# Shaping a nanobody against a PepSY domain

A glutamate on a β-strand of the target, a PepSY domain-containing protein from Gammaproteobacteria, meets the starting nanobody in an unusual way: despite its charge, it offers a backbone hydrogen bond and a surface for a tyrosine to rest on. All structures and binding changes described here are computed rather than measured.

Target sequence: MKFRFATILLLAAFALSSHDADAATLTMKDAIAKVQRETGGKVLSAESKTQGKKTIYRIKVLTRDGQVKIVEVPAED

Starting nanobody: QLQLVESGGGLVQAGGSMRLSCAASRNFDIKSIGWHRQAPGKQRELVAKITDIIIIYADSVKGRFTISRDNTKNTVYLQMNSLKVEDTAVYYCAARLKSDDREYWGQGTQVTVSS

The predicted pose of the binder on its target:
């Protein structure tokens, strides 16, 4: 009877798979915070666009010099 | 020192497309690289910039221009579609290295959009 063997393998797979996936995906809130930090600007609007398997956050900012810029942040690396 | 050489400029009709290239003199560790432009009588403005993390566009070029790197990371491109007369300017490549605070500039390439 070797069914204990399968249970151990499932636990190991969960630990390995969760380790990498969290680092590669950003939320909208994370993307907005990153854009504010990188640009120092005021976020005017934010949207997400999905093209196939990829998601890109598109964030409009007003920079301190009064210019409007569009910042694209990929959700996945 | 990092040297940047622009190419691909010239004359194009409105509604047309053009691709600019910016070649870096060697494989430096670049913090950011992108394109600025200066029209006659106007201040130089950012057009597009790419970093490891984000891409930034001027609002005026959103949806028409696309910045990209090739696999070597020594060359940056600006694909310009749906060109307008207002896009007429000298286009400059500019970069910052991770190793210092200086901004490096190319000599510029003229883009002229005729109606």
């Amino acid at each position: 009877m070797k069914f204990r063997f399968a249970t151990i393998l499932l636990l190991a797979a969960f630990a390995l798979s969760s380790h990498d996936a969290d680092a590669a995906t950003l939320t909208m809130k994370d993307a907005i915070a990153k854009v504010q930090r990188e640009t120092g600007g005021k976020v005017l609007s934010a949207e997400s666009k999905t093209q196939g398997k990829k998601t890109i956050y598109r964030i409009k900012v007003l920079t301190r010099d009064g210019q409007v810029k569009i910042v694209e942040v990929p959700a996945e690396d | 020192q990092l040297q940047l050489v622009e190419s691909g400029g010239g004359l194009v009709q409105a509604g047309g497309s053009m691709r600019l290239s910016c070649a870096a003199s060697r494989n430096f560790d670049i913090k950011s690289i992108g394109w600025h432009r200066q029209a006659p009588g106007k201040q130089r403005e950012l057009v597009a910039k790419i970093t490891d993390i984000i891409i930034i566009y001027a609002d005026s070029v959103k949806g028409r221009f696309t910045i990209s790197r090739d696999n070597t990371k020594n060359t940056v491109y600006l694909q310009m579609n749906s060109l307008k007369v207002e896009d007429t300017a000298v286009y400059y490549c500019a970069a910052r290295l991770k190793s210092d605070d200086r901004e490096y500039w190319g000599q510029g390439t003229q883009v002229t959009v005729s109606s």

Residues are numbered sequentially along each chain, without an antibody numbering scheme. The glutamate is target E72. Its strand runs from V68 to P74, beside a helix carrying K34, V35, E38 and T39. Binder I55 and Y57, in CDR2, and D59, in the adjoining framework, form backbone hydrogen bonds with target E72, I70 and V68, respectively.

Each design is made from, and compared with, the best one so far, called the reference. At first this is the starting nanobody.

## Design 1: F28→Y

The CDR1 mutation F28→Y leaves predicted binding essentially unchanged. Neither ring makes steady contact with the target, so the added hydroxyl has no evident partner there. The reference keeps F28.

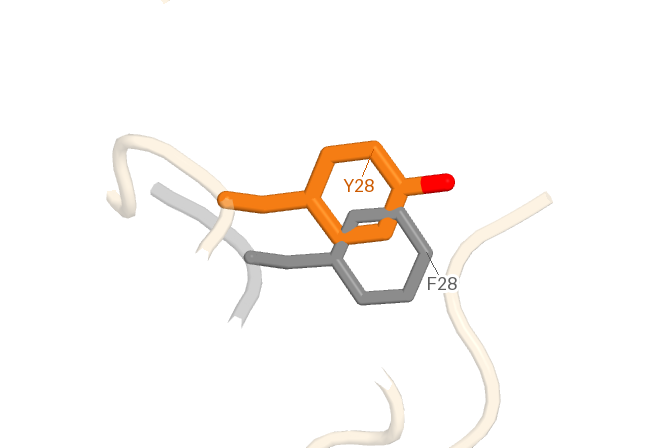
Binder F28→Y, with the old side chain gray and the new one orange; target residues, blue in close-ups, are too distant to appear here. In every panel, a dashed line is a polar contact in that particular model; the discussion ignores those that don't recur across predictions.

## Design 2: Y57→G

In CDR2, Y57→G causes a large predicted loss. The tyrosine bonds through its backbone to target I70 and lies against E72, whereas the glycine variant cannot be placed reliably on the target. Glycine can form the same backbone bond, so the likely costs are lost packing and a more flexible strand. Y57 stays.

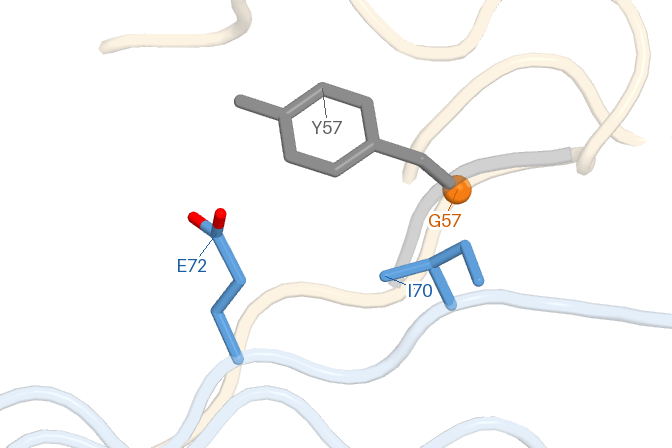
Binder Y57→G beside target I70 and E72.

## Design 3: I54→F and Y57→E

Combining I54→F and Y57→E in CDR2 gives a large predicted loss. In the reference, binder I54 sits between helix and strand, against target E38, V71 and V73. The variant has no dependable binding arrangement. Phenylalanine may crowd that space, and the new glutamate may repel target E72, but their effects cannot be separated. Neither is kept.

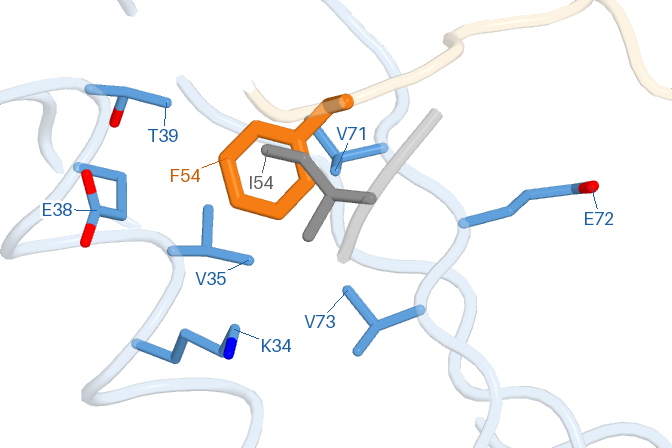
Binder I54→F among target residues including K34, E38, V71 and V73.

## Design 4: T51→V and I53→L

The CDR2 pair T51→V and I53→L produces a predicted gain. Binder T51 has no steady contact, but valine, with a methyl in place of the hydroxyl, rests against target E38. Position 53 shifts from target K34 to P74, while binder I54 picks up K34 and lets go of V71.

Nonpolar packing against the proline ring and the carbon stem of the glutamate plausibly helps, although neither mutation can be credited alone. Both enter the new reference.

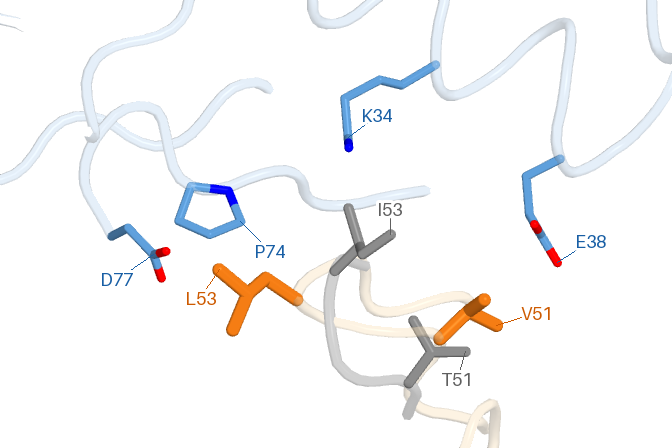
Binder T51→V and I53→L with target K34, E38, P74 and D77.

## Design 5: S99→G

With S99→G in CDR3, the prediction is about the same as for the reference. Neither serine nor glycine engages the target steadily, so removing the side chain takes away no obvious interaction. S99 is retained.

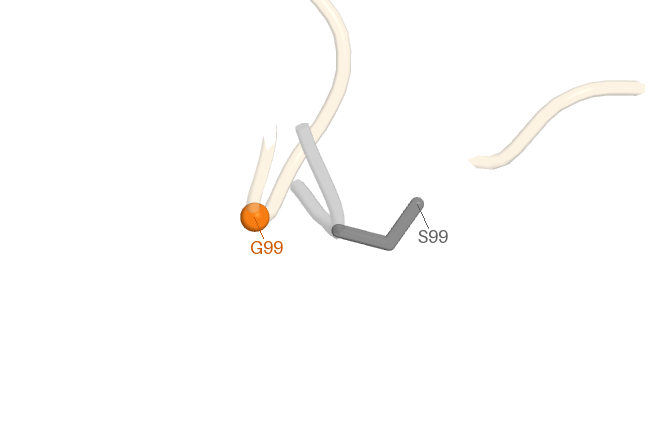
Binder S99→G, with no target residue near enough to draw.

## Design 6: A58→G

A large predicted loss follows A58→G in CDR2. The alanine only grazes target V68 and K69, yet without its methyl group no convincing complex emerges. Such light contacts do not explain the size of the loss; glycine may instead loosen the backbone between binder Y57 and D59, both of which bond to the target strand. A58 remains.

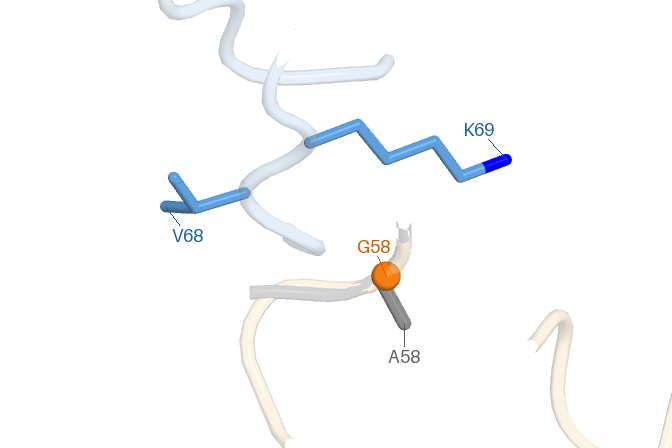
Binder A58→G near target V68 and K69.

## Design 7: V51→H and I56→Y

Introducing V51→H and I56→Y into CDR2 leads to a large predicted loss. Binder V51 normally touches target E38, and I56 lies across K69 and V71. With rings at both positions, the nanobody's placement becomes uncertain. Either ring could be too bulky or too polar for its site, and the pair is discarded.

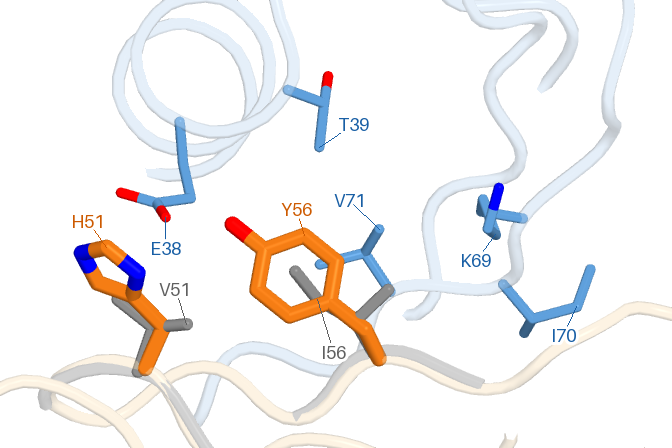
Binder V51→H and I56→Y, overlaid on the reference pose, with target E38, T39, K69, I70 and V71.

## Design 8: I56→A

On its own, I56→A brings a large predicted loss. Isoleucine's contacts with target K69 and V71 give way to an unresolved binding mode. Alanine is probably too short to cover the valine and the hydrocarbon part of the lysine, and it favors an extended backbone less. The reference keeps I56.

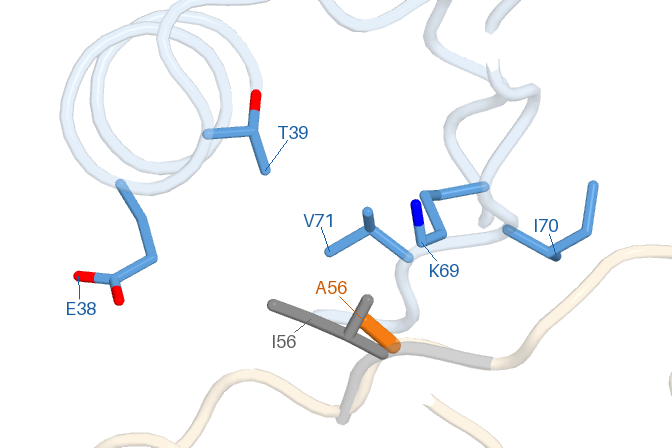
Binder I56→A on the reference pose, near target residues including K69, I70 and V71.

## Design 9: I54→L and I55→P

The neighboring mutations I54→L and I55→P together incur a large predicted loss. In the reference, binder I54 touches target K34 and V73, and I55 pairs with the backbone of E72; the variant finds no reliable fit. Leucine moves a side-chain branch, while proline removes an amide hydrogen and restricts the backbone. Proline looks the more disruptive, but this design does not isolate it. Both are dropped.

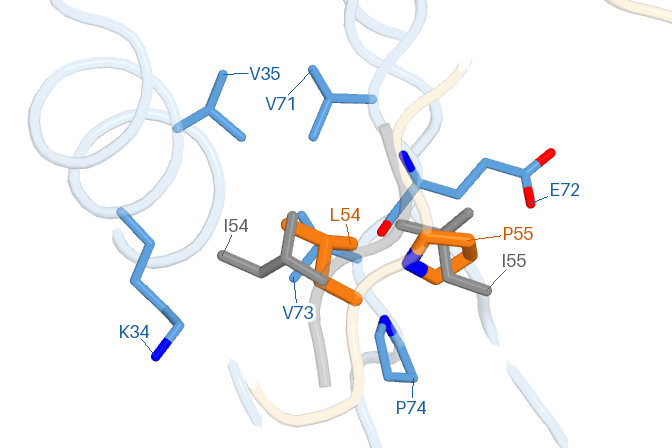
Binder I54→L and I55→P, superimposed on the reference pose, with target K34, V35 and V71 through P74.

## Design 10: V51→N and I54→Y

Pairing V51→N with I54→Y results in a large predicted loss. The contacts of binder V51 with target E38, and of binder I54 with target K34 and V73, have no trustworthy counterpart in the variant. Both mutations put polar groups where aliphatic side chains sit, and tyrosine adds rigid bulk, so either could be responsible. The reference stands.

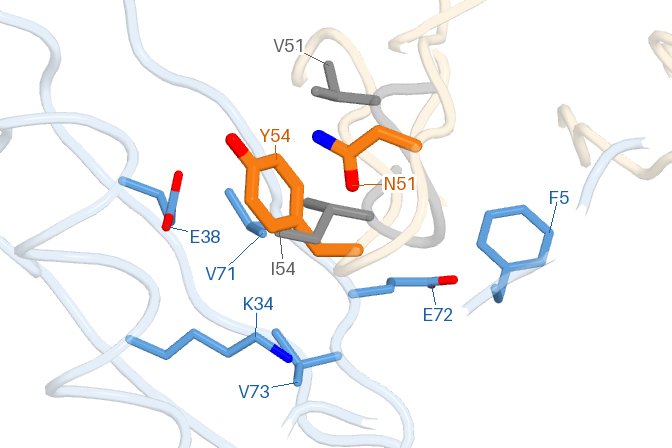
Binder V51→N and I54→Y with target residues including K34, E38, V71 and V73.

## Design 11: I54→Q

The single mutation I54→Q shows a large predicted loss. Isoleucine lies against target K34 and V73, but the glutamine variant has no well-defined position on the target. A reasonable inference is that this partly nonpolar groove cannot repay an amide for the hydrogen bonds it gives up with water. Glutamine is not adopted.

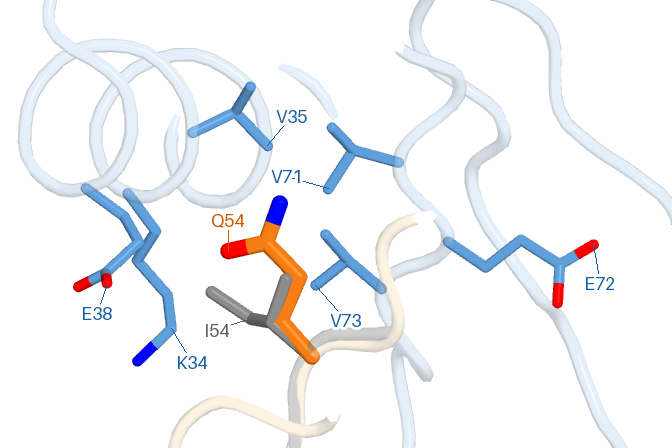
Binder I54→Q on the reference pose, among target K34, V35, E38 and V71 through V73.

## Design 12: L53→H and I55→D

For L53→H with I55→D, the outcome is a large predicted loss. The reference sets binder L53 against target P74 and bonds I55 to E72, while the variant's interface is uncertain. Aspartate is a poor strand former and would bring negative charge near target E72; histidine may also suit the proline less than leucine does. Neither goes forward.

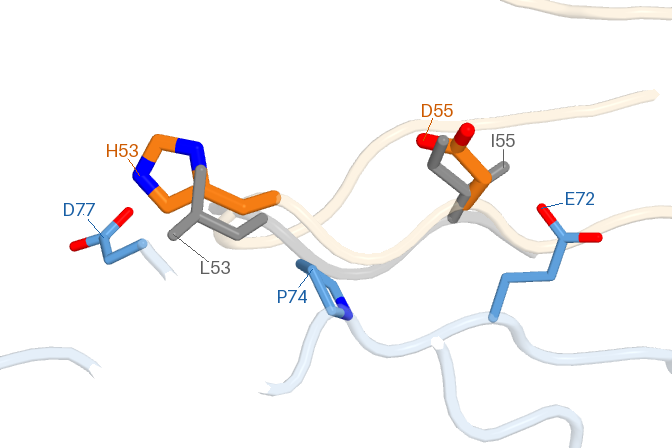
Binder L53→H and I55→D, overlaid on the reference pose, with target E72, P74 and D77.

## Design 13: I55→G and A58→M

Making I55→G and A58→M together yields a large predicted loss. Binder I55 bonds to target E72 and A58 brushes V68 and K69, but no credible arrangement is found once they are replaced. Glycine could slacken the paired strand, or methionine could overfill the alanine's space. Both mutations are set aside.

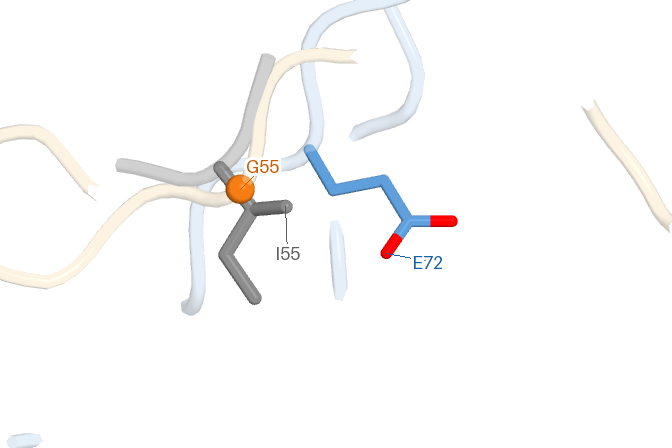
Binder I55→G on the reference pose, beside target E72.

## Design 14: I55→P

Tested alone, I55→P gives a large predicted loss. The reference's backbone bond to target E72 suggests why the variant cannot be placed with confidence: proline lacks an amide hydrogen and fits poorly into a regular strand. This mutation is enough to account for design 9, leaving the effect of I54→L unknown. I55 stays.

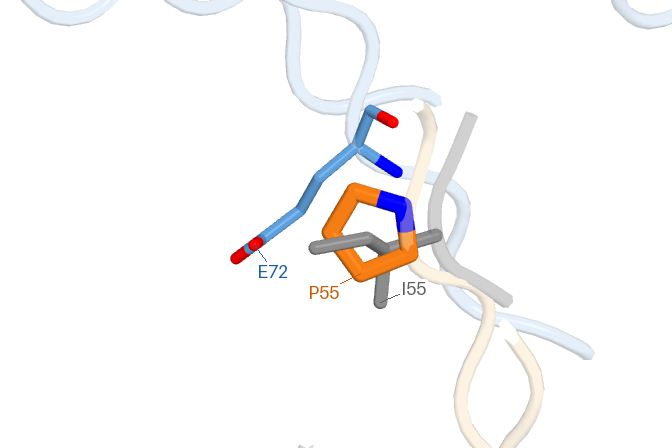
Binder I55→P, superimposed on the reference pose, next to target E72.

## Design 15: I55→Y and Y57→I

Exchanging two side chains, through I55→Y and Y57→I, causes a large predicted loss. These positions bond to the backbone of target E72 and I70, and the swapped version has no reliable binding mode. Both new residues suit strands and retain their backbone groups, which suggests that side-chain shape also matters at one or both positions. The swap is rejected.

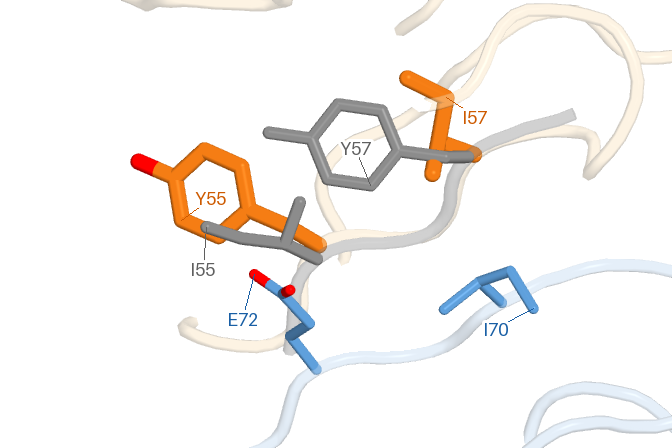
Binder I55→Y and Y57→I with target I70 and E72.

## Design 16: V51→P and L53→V

A large predicted loss accompanies V51→P and L53→V. Binder V51 and L53 meet target E38 and P74 in the reference, but the variant's contacts cannot be assigned with confidence. Proline may distort CDR2, and the shorter valine may fall short of P74. Neither is carried forward.

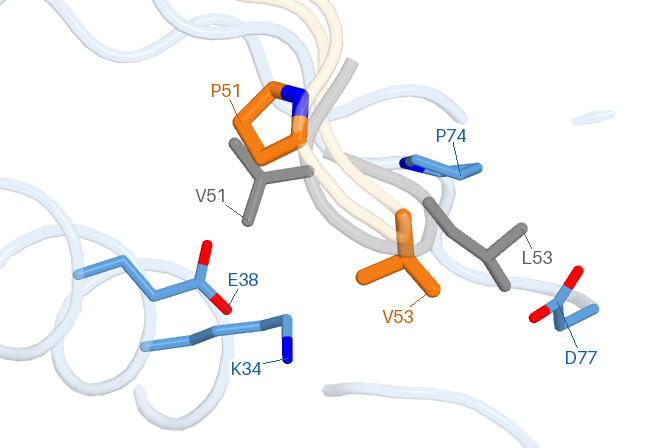
Binder V51→P and L53→V with target K34, E38, P74 and D77.

## Design 17: D101→T and R102→P

In CDR3, D101→T and R102→P deliver a predicted gain. Neither position touches the target steadily before or after, so the contacts do not explain the result. Removing the charges or stiffening the loop might act indirectly. Both mutations join the reference.

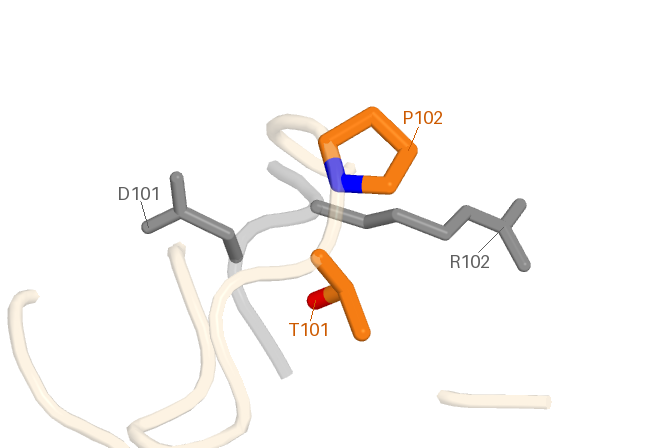
Binder D101→T and R102→P, with no target residue close enough to show.

## Design 18: I54→M

The CDR2 mutation I54→M produces a large predicted gain. Isoleucine touches target K34 and V73; methionine keeps these and also reaches V35 and E38 on the helix and V71 on the strand.

Its longer, unbranched side chain seems able to follow the groove between them. Glutamine has similar reach but gives a predicted loss in design 11, albeit in an earlier reference, so nonpolar character probably matters as well as length. This design becomes the reference.

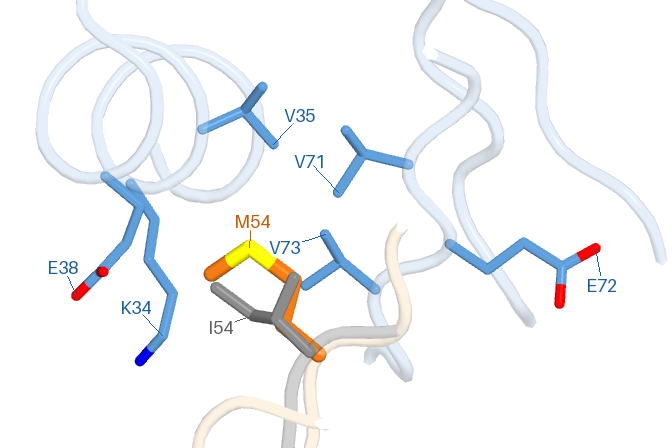
Binder I54→M among target K34, V35, E38, V71, E72 and V73.

## Design 19: V51→Y

With V51→Y in CDR2 comes a large predicted loss. Tyrosine still lies against target E38 and adds a hydrogen bond to it, while binder D52 gains a salt bridge with target K34. However, binder L53, M54 and K62 lose their packing against target D77, V35 and E72, respectively.

The larger ring appears to shift the interface, trading close packing for polar bonds that do not compensate. V51 is retained.

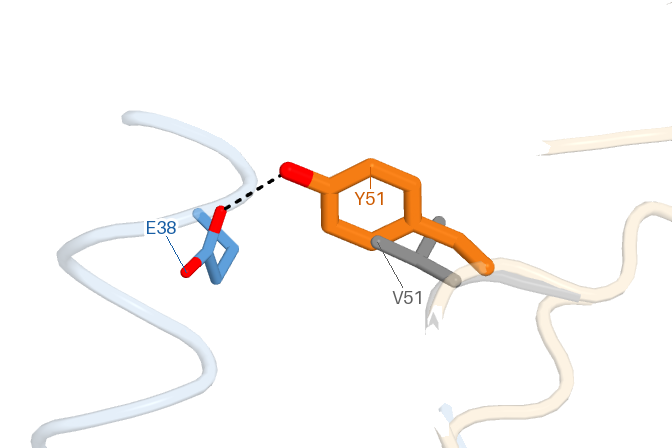
Binder V51→Y beside target E38.

## The resulting nanobody

The best overall is design 18, which carries T51→V, I53→L, I54→M, D101→T and R102→P. It shows a large predicted gain over the start, with a confidently modelled interface.

Final sequence: QLQLVESGGGLVQAGGSMRLSCAASRNFDIKSIGWHRQAPGKQRELVAKIVDLMIIYADSVKGRFTISRDNTKNTVYLQMNSLKVEDTAVYYCAARLKSDTPEYWGQGTQVTVSS

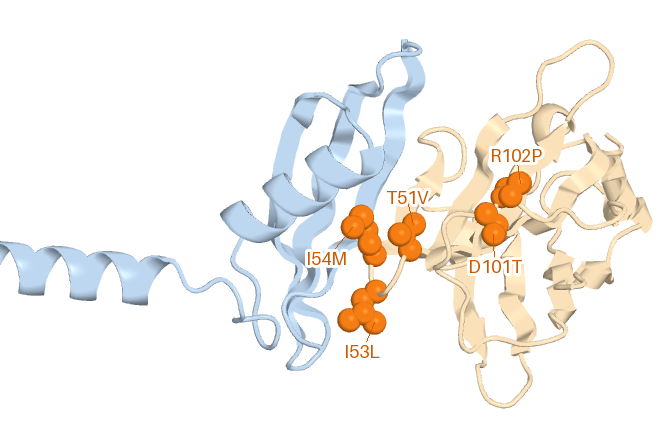
The final complex, with the target pale blue, the binder pale orange and side chains that differ from the start as orange spheres.

## What this target wants from a binder

The predictions favor an extended backbone that pairs binder positions 55, 57 and 59 with target E72, I70 and V68. Along it, they prefer isoleucine at 55 and 56, tyrosine at 57 and alanine at 58. From the framework, binder L46 rests on target K69, and binder K62 forms a salt bridge with target E72 despite lying near the like charge of R58.

The clearest preference is for a long, flexible, nonpolar side chain at binder 54, where methionine spans the target's helix and strand. Valine at 51 and leucine at 53 flank it, against target E38 and P74. They are supported as a pair, as are T101 and P102 away from the interface.

The predictions disfavor proline at binder 55, glycine at 57 or 58, alanine at 56, a polar amide at 54 and a bulky tyrosine at 51, even when that tyrosine adds a hydrogen bond.